The target is an antitoxin from Actinomycetes, possibly just one domain of the full protein. The site combines short strands, loops and helices, with nonpolar side chains lying among charged ones.

Target sequence: MTTESTYSIVEARARLGAIAREVSATREPVAITDHGQTIAILVSPADALELQEMRAQAAYRSRQARGESAGVPHDEAYRRVFGGDEA

The binder is a nanobody of 119 residues, starting from this sequence: QVQLVESGGGLVQAGGTLKLSCAASGSPISGLYLAWYRQAPGKQRELVASITPLGGTYYADSVKGRFTISKDNAENTLYLRMNSLKPEDTAVYYCKATDILTGEFDQYWGQGTQVTVSS

Computed backbone of the complex, before any changes:
């Protein structure tokens, strides 16, 4: 039973099958890192669907807010809702 | 940043019940992946139970049917109800939170709470 939720890309290469099966069973997300930086996040298929639904709902609400107040989309609004955009 | 504080541990006789709480601050738990881990003396830390943002759950085989993970988003608190406790459940119990919705992989751990089950 592994307690790790972060693996270097080298470790992940050696253990990918075990990691993927554990993520699928436990629904605990796992990060793959390269030189200390996260380069991928593994999630179960059920969670991938949940994340897609959460993103769709946030995007819908963001468009409704912009449509009521202005006609020009703003990258800042998208960035605040989803995160991950560069500064 | 998320801070996690566990409570509810203690000494209990075999067959007894305990309810652990993990109070979160700094961010809402509604979007977080949450879990309980435990570590017995001389053993590696192991996953006990987990709950996803939308409520999907997992239980380790050793606790399935006896333990229940739950959360209350309004109270910003994660719970573990432990029934039919056995001496083998003796461990320090930790709560863990993982945030992947920021585009990063941020993990937070509590300090742990001791559970001791006497025979």
């Amino acid at each position: 039973m592994t307690t790790e939720s972060t693996y270097s890309i080298v470790e992940a290469r050696a253990r990918l099958g075990a990691i993927a099966r554990e993520v699928s069973a436990t629904r605990e997300p796992v990060a793959i890192t390269d030189h200390g930086q996260t380069i991928a996040i593994l999630v179960s298929p059920a969670d991938a669907l949940e994340l897609q639904e959460m993103r769709a709902q946030a995007a819908y609400r963001s468009r409704q807010a912009r449509g009521e107040s202005a006609g020009v989309p703003h990258d800042e609004a998208y960035r605040r809702v989803f995160g991950g955009d560069e500064a | 940043q998320v801070q996690l504080v566990e409570s509810g541990g203690g000494l209990v006789q075999a067959g007894g019940t305990l309810k652990l709480s993990c109070a979160a601050s700094g961010s809402p738990i509604s979007g977080l992946y949450l879990a309980w881990y435990r570590q017995a003396p001389g053993k590696q830390r192991e996953l006990v139970a987990s709950i996803t943002p939308l409520g999907g759950t997992y239980y380790a085989d050793s606790v399935k049917g006896r333990f229940t993970i739950s959360k209350d988003n309004a109270e910003n608190t994660l719970y573990l109800r432990m029934n039919s406790l056995k001496p083998e459940d003796t461990a320090v119990y930790y709560c863990k939170a993982t945030d992947i919705l920021t585009g990063e992989f941020d993990q937070y751990w509590g300090q742990g709470t001791q559970v001791t089950v006497s025979s």

Numbering runs sequentially along each chain, with no antibody scheme. All structures and binding outcomes here are computed, and none is measured. Each variant is compared with the working design, the best so far, which is initially the starting nanobody. Replacements are always in the binder.

Q: What happens with K to R at position 96 and T to Q at position 102, both in CDR3?

A: Predicted binding is about the same, so neither is kept. The binder's R96 forms the salt bridge that K96 makes with the target's E28, suggesting that either positive side chain can serve. Position 102 has no steady contact as T or Q. Elsewhere, the binder's L54 picks up the target's E53.

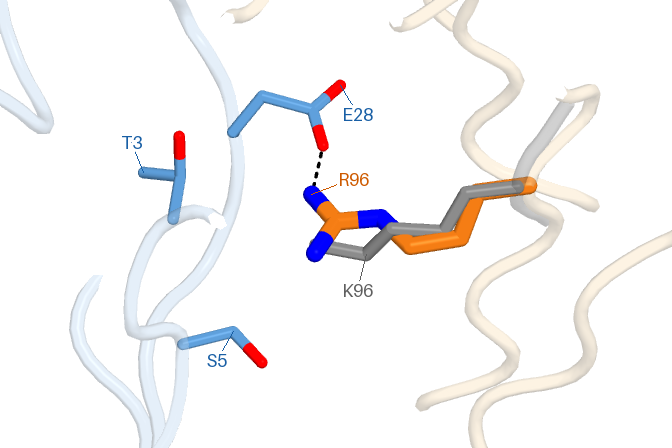
K to R at position 96 near the target's T3, S5 and E28, with the old side chain gray, the new one orange and target residues blue. Dashes in these pictures mark polar contacts in a single prediction; the text goes by what most predictions agree on, which may be fewer bonds.

Q: How does F to I at position 105, in CDR3, fare?

A: It is a predicted loss and is dropped. The F ring lies against the target's S5, P29, V30, A31 and I41. The smaller I retains P29, V30 and A31 but loses S5 and I41, so a broad ring probably covers this largely nonpolar patch better.

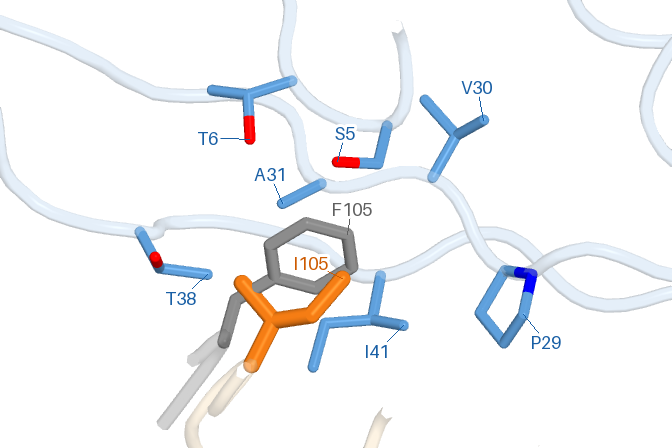
F to I at position 105, with the target's S5, P29, V30, A31 and I41.

Q: Suppose Y to F at position 33, in CDR1, accompanies F to I at position 105?

A: The pair comes out behind in the prediction and is set aside. The binder's F33 keeps the tyrosine's contacts with the target's P29 and D47 and adds L51. Its I105 now sits against the target's T38, A40 and I41, away from the stretch from P29 to A31. That replacement already loses alone, so the effect of F33 is unclear.

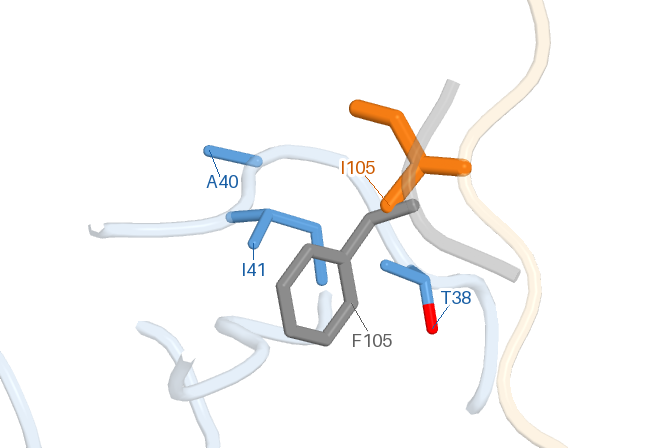
F to I at position 105 near the target's T38, A40 and I41, with the old binder laid onto the new pose.

Q: What about T to Y at position 52, in CDR2?

A: The predicted loss is large, and T stays. The compact threonine rests against the target's R27, whereas the tyrosine variant cannot be placed on the target with confidence. Crowding is a plausible cause, though there are no reliable new contacts to check.

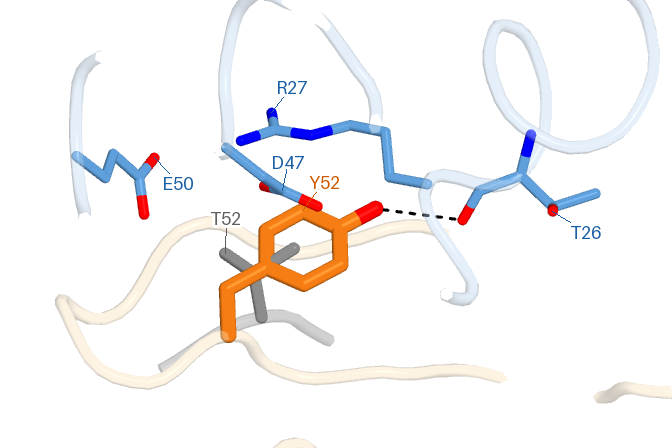
T to Y at position 52, with the target's T26, R27, D47 and E50.

Q: What follows from G to T at position 56, in CDR2, with I to A at position 100, in CDR3?

A: Together they are predicted to impair binding and are not kept. The binder's T56 settles against the target's R27, which glycine only grazes. Its A100 reaches just P29, where isoleucine also reaches I41 and L51. The lost nonpolar contact is a likely cost, but the replacements are not separated.

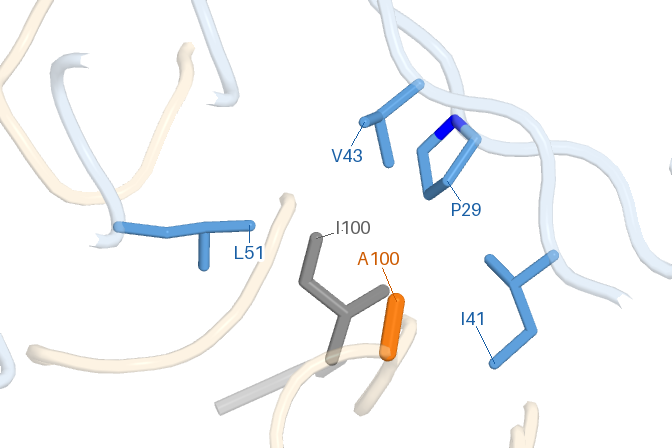
I to A at position 100, with the target's P29, I41, V43 and L51.

Q: And Y to N at position 33 with T to N at position 52?

A: This variant falls far behind in the prediction and is discarded. In the working design, Y33 lies on the target's P29 and D47, and T52 on its R27. With both asparagines, no dependable pose emerges. A small amide may be a poor substitute for a ring against proline, but either replacement could be responsible.

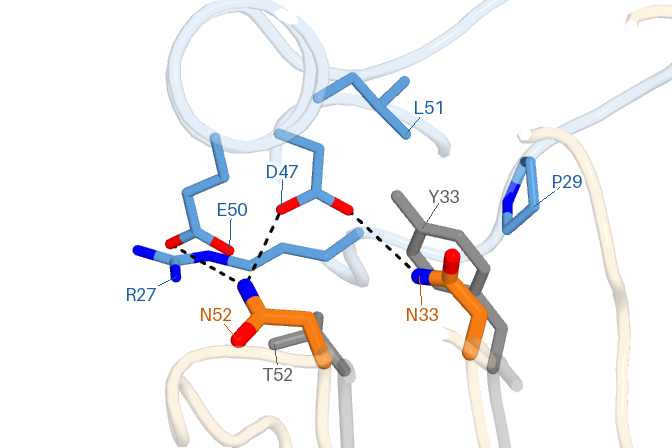
Y to N at position 33 and T to N at position 52, with the target's R27, P29, D47 and E50.

Q: How does CDR2 respond to S to Y at position 50 and L to Y at position 54?

A: The result is a large predicted loss, and both are dropped. The binder's S50 hydrogen-bonds to the target's T26 backbone and touches E28, while its L54 rests on the target's E50. With the tyrosines the pose becomes uncertain, so the contacts cannot tell us which ring matters.

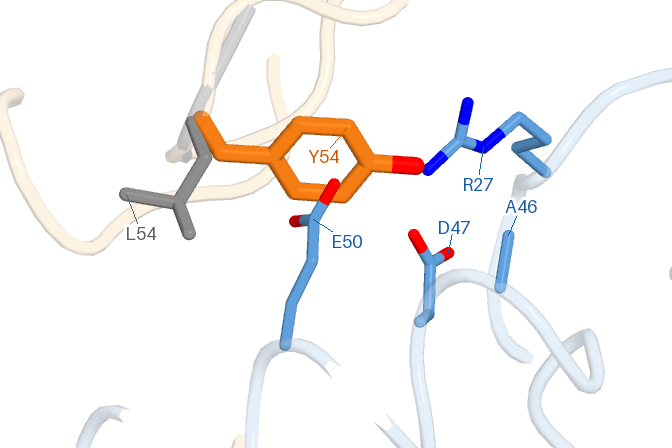
L to Y at position 54 near the target's R27, D47 and E50, with the variant laid onto the earlier design's pose.

Q: What does S to Y at position 50 do alone?

A: It is predicted to impair binding, though less than the pair, and S stays. Again the placement is unreliable. A ring probably cannot fit where a short hydroxyl side chain meets the target's T26 backbone. The comparison also suggests that Y54 adds to the pair's loss.

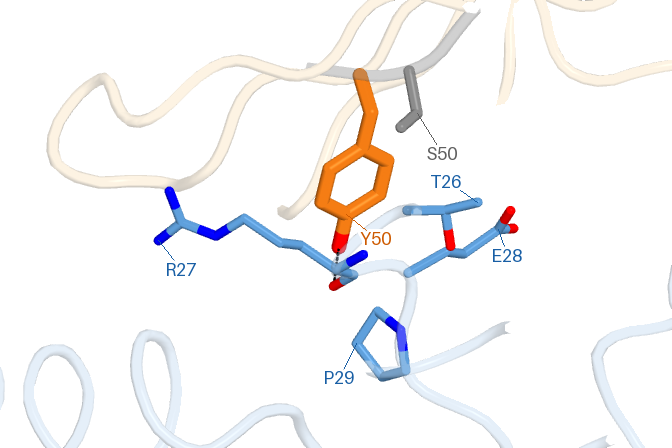
S to Y at position 50, with the target's T26, R27, E28 and P29.

Q: Where do I to L at position 100 and L to R at position 101 take CDR3?

A: They come out behind in the prediction, so neither carries forward. The binder's L100 keeps the target's P29 and I41 but misses L51. Its R101 has no steady partner, whereas L101 also touches L51. Uncovering that target leucine may explain the loss, and both replacements share in uncovering it.

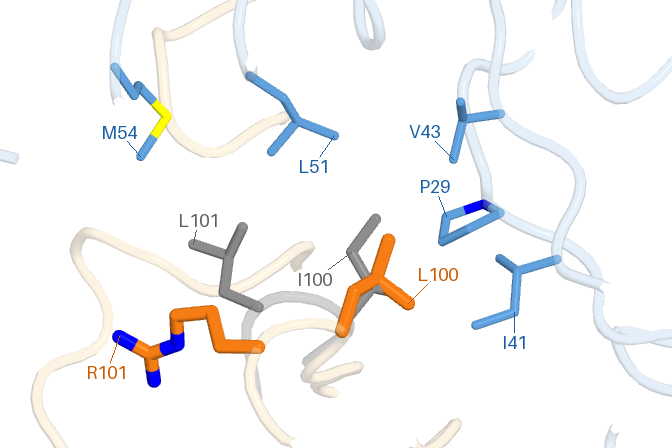
I to L at position 100 and L to R at position 101, with the target's P29, I41, L51 and M54.

Q: What if the replacement is S to D at position 50?

A: A large predicted loss follows, with no trustworthy pose, and S remains. Aspartate is small but ordinarily cannot donate a hydrogen bond as serine can. It would also bring negative charge beside the target's E28. Either could account for the result.

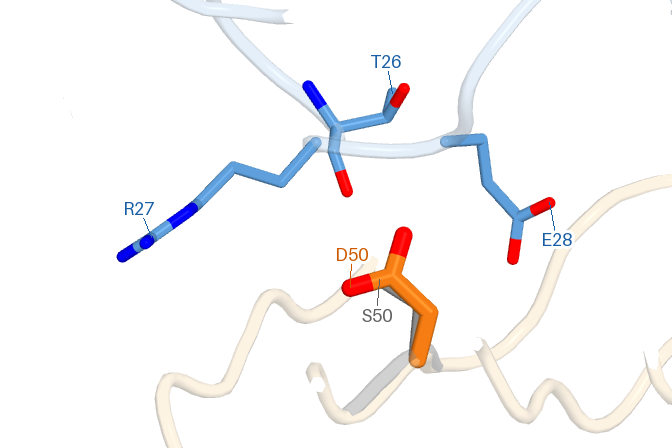
S to D at position 50 near the target's T26, R27 and E28, with the variant laid onto the earlier design's pose.

Q: What comes of L to Y at position 34, in CDR1, with L to M at position 54?

A: The prediction is essentially level, and the working design stands. Binder position 34 only brushes the target's E28 with either side chain. The new methionine keeps contact with the target's E50 and adds the target's own M54, without an evident benefit for the pair.

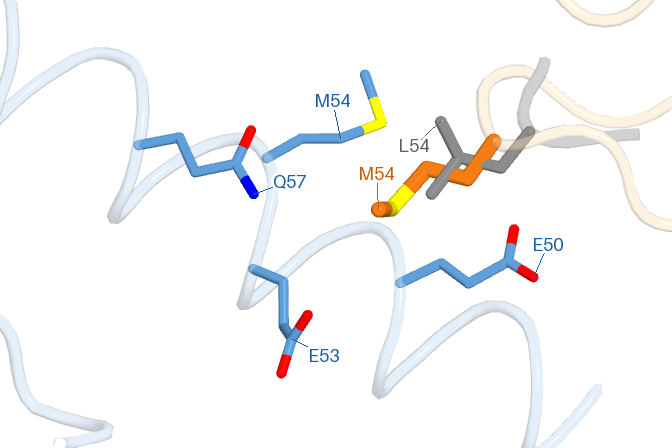
L to M at position 54, with the target's E50, E53, M54 and Q57.

Q: How about G to S at position 56 and T to S at position 102?

A: Predicted binding hardly moves, and neither is adopted. The binder's S56 skims the target's R27, as glycine does, and now E50 too. Position 102 still has no lasting contact. Both seem to lie at the margins of the interface.

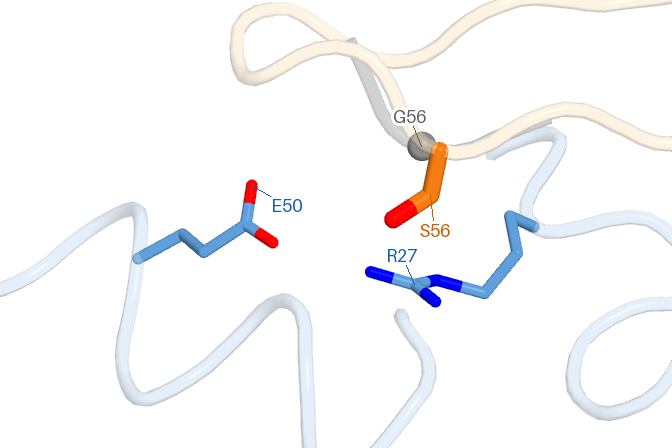
G to S at position 56, with the target's R27 and E50.

Q: What is the effect of T to D at position 52 with F to Y at position 105?

A: The combination is a predicted loss and is left behind. The binder's D52 adds a salt bridge to its contact with the target's R27, but also approaches the like-charged D47. Its Y105 retains the target's P29, V30, A31 and I41 and hydrogen-bonds to the S5 and P29 backbones. Repulsion, or the cost of burying polar groups, may outweigh the new bonds. Neither replacement is tested alone.

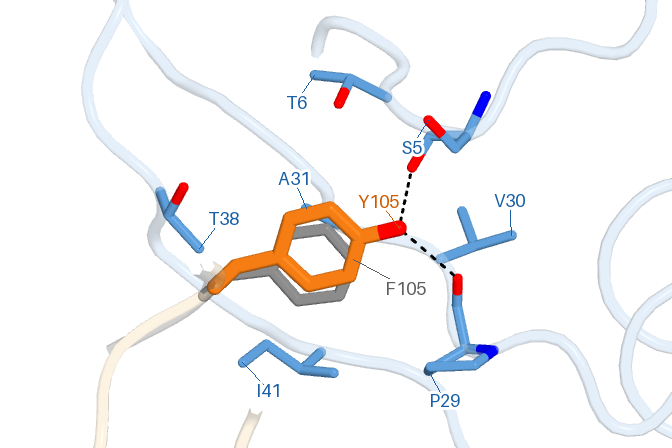
F to Y at position 105, with the target's S5, P29, V30, A31 and I41.

Q: What does L to K at position 54 bring?

A: It brings a predicted gain, and K54 enters the working design. Lysine still lies along the target's E50 and adds a salt bridge with E53. The binder's L101 also gains contact with the target's R55. A positive tip appears to suit this acidic stretch of helix, offering something L, M and Y cannot.

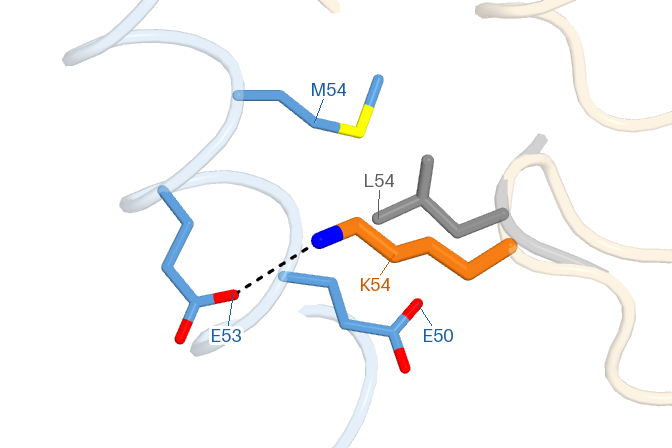
L to K at position 54, with the target's E50, E53 and M54.

Q: How does Y to W at position 33 compare?

A: It is predicted to improve binding and is carried forward. In the working design, Y33 touches the target's P29 and D47 and hydrogen-bonds to D47. Tryptophan preserves all of this and extends to the target's L51 and M54, so a larger ring that still donates a hydrogen bond seems well matched. Nearby, the binder's T52 and K54 backbone gain hydrogen bonds to the target's E50, and its T98 meets P29.

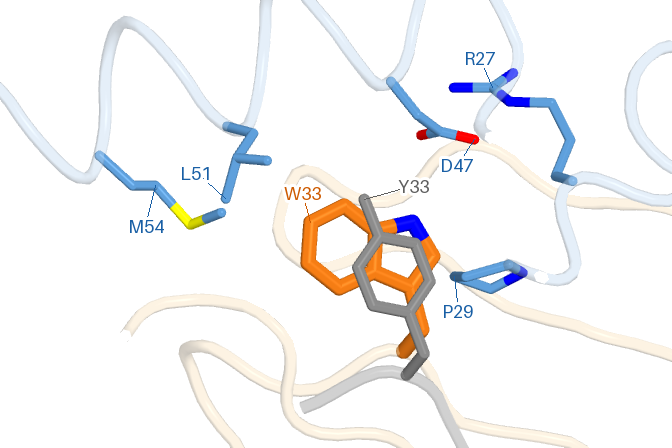
Y to W at position 33, with the target's P29, D47, L51 and M54.

Q: What happens with P to Y at position 53, in CDR2?

A: The variant lands far behind in the prediction, and P stays. Proline touches the target's M54. Tyrosine adds E50 and L51, hydrogen-bonding to their backbones, and the binder's W33 gains a bond to the R27 backbone. However, the binder's S50 loses contact with the target's E28, T98 loses P29, and the I100 backbone loses a hydrogen bond to R55. The ring may win local contacts by shifting the rest of the interface.

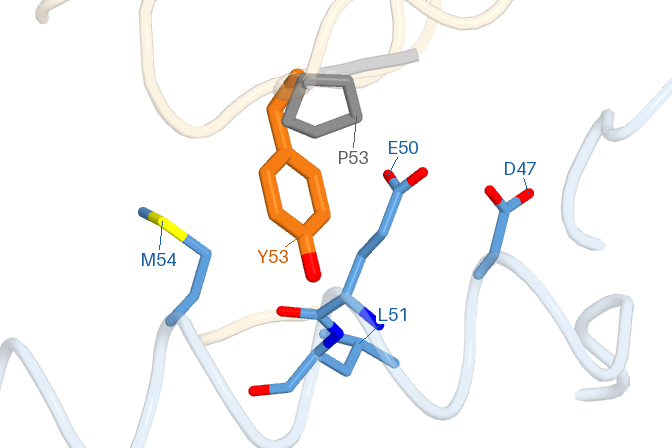
P to Y at position 53, with the target's D47, E50, L51 and M54.

Q: And Y to N at position 58, in CDR2, with L to W at position 101?

A: The predicted loss is large, so both are dropped. The binder's Y58 lies on the target's A25 and T26; asparagine stays on T26 and hydrogen-bonds to the A25 backbone. Its W101 keeps the leucine's current contacts with the target's M54 and R55 and adds F82. The backbones at binder positions 100 and 101 both lose their hydrogen bonds to R55, which may matter, though neither replacement is isolated.

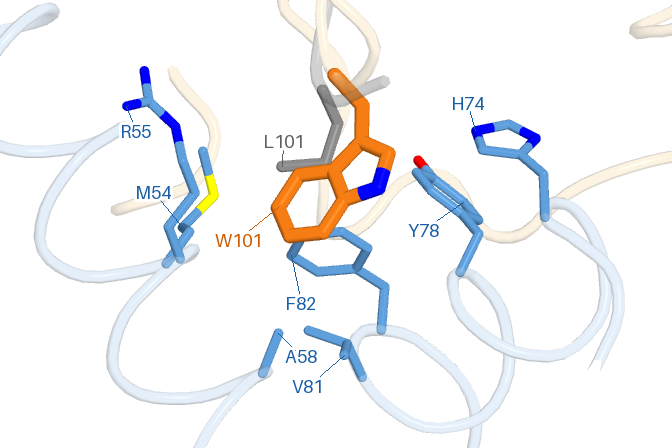
L to W at position 101 near the target's M54, R55 and F82, with the old binder laid onto the new pose.

Q: What results from G to E at position 31, in CDR1, and S to T at position 50?

A: The pair comes out ahead in the prediction, and both join the working design. The binder's E31 rests against the target's M54, which glycine scarcely reaches. Its T50 retains the hydrogen bond to the target's T26 backbone and the contact with E28, consistent with a preference for a small hydroxyl side chain. The binder's Y37 gains the target's E28, while F105 loses S5. The credit cannot be divided between the replacements.

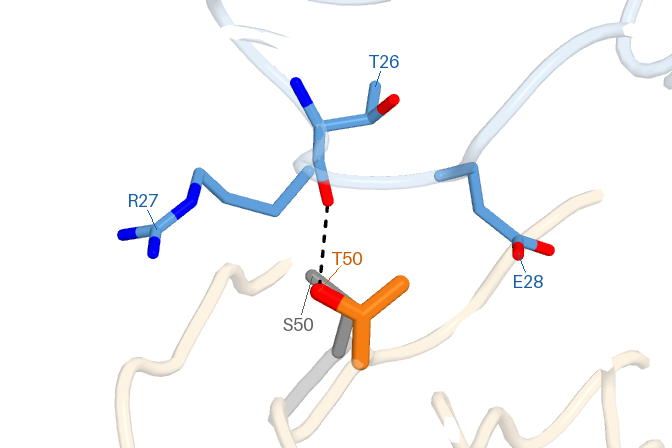
S to T at position 50, with the target's T26, R27 and E28.

Q: How do Y to R at position 58 and D to N at position 106, in CDR3, fare?

A: They give a predicted gain and are both kept. The binder's R58 retains the target's A25 and T26 and extends to R27, despite their like charges. Position 106 has no steady contact before or after, and the binder's Y37 gains the target's T3. Wider contact or a more positive binder facing an acidic target could help, but the contacts do not settle the cause.

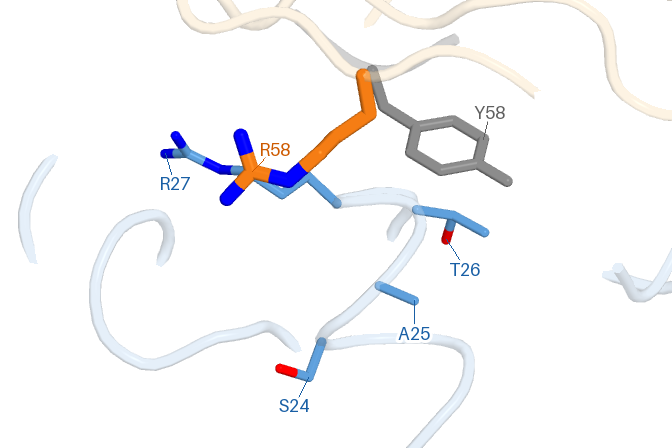
Y to R at position 58, with the target's S24, A25, T26 and R27.

That variant is the best overall, far ahead of the start in the prediction and with a confidently modelled interface. It carries E31, W33, T50, K54, R58 and N106, and in its model E31 also forms a salt bridge with the target's R61.

Final sequence: QVQLVESGGGLVQAGGTLKLSCAASGSPISELWLAWYRQAPGKQRELVATITPKGGTRYADSVKGRFTISKDNAENTLYLRMNSLKPEDTAVYYCKATDILTGEFNQYWGQGTQVTVSS

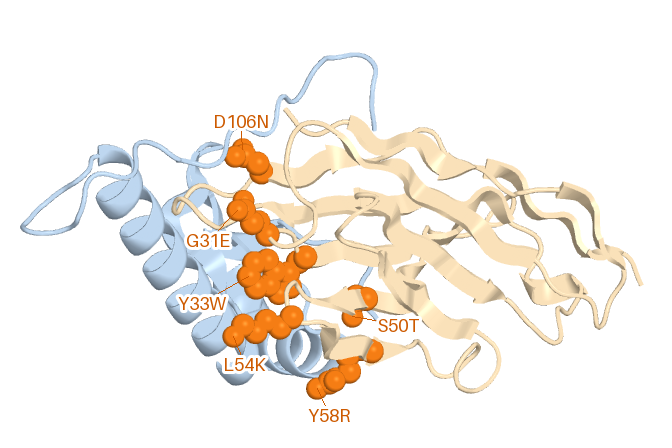
The whole final complex, with the target pale blue, the binder pale orange and side chains that differ from the start as orange spheres.

So what does this target want from a binder? The predictions favor broad nonpolar coverage around the target's P29, I41, L51 and M54. The binder supplies it with W33, which also hydrogen-bonds to the target's D47, along with F105, I100 and L101. The backbone hydrogen bonds from the latter two to the target's R55 appear worth preserving.

Around that core, the predictions favor positive side chains facing the target's glutamates: K or R at position 96 for E28, and K at position 54 for E53. Position 50 suits S or T against the target's T26 backbone, while T52 and P53 are best retained. E31, T50, R58 and N106 have support only as members of pairs.

The predictions disfavor tyrosine at binder positions 50, 52 and 53, aspartate at 50, and the smaller isoleucine at 105. Trimming position 100 or putting R or W at 101 also looks unpromising, though the evidence comes from paired replacements. Above all, they favor new contacts that leave the existing interface largely in place.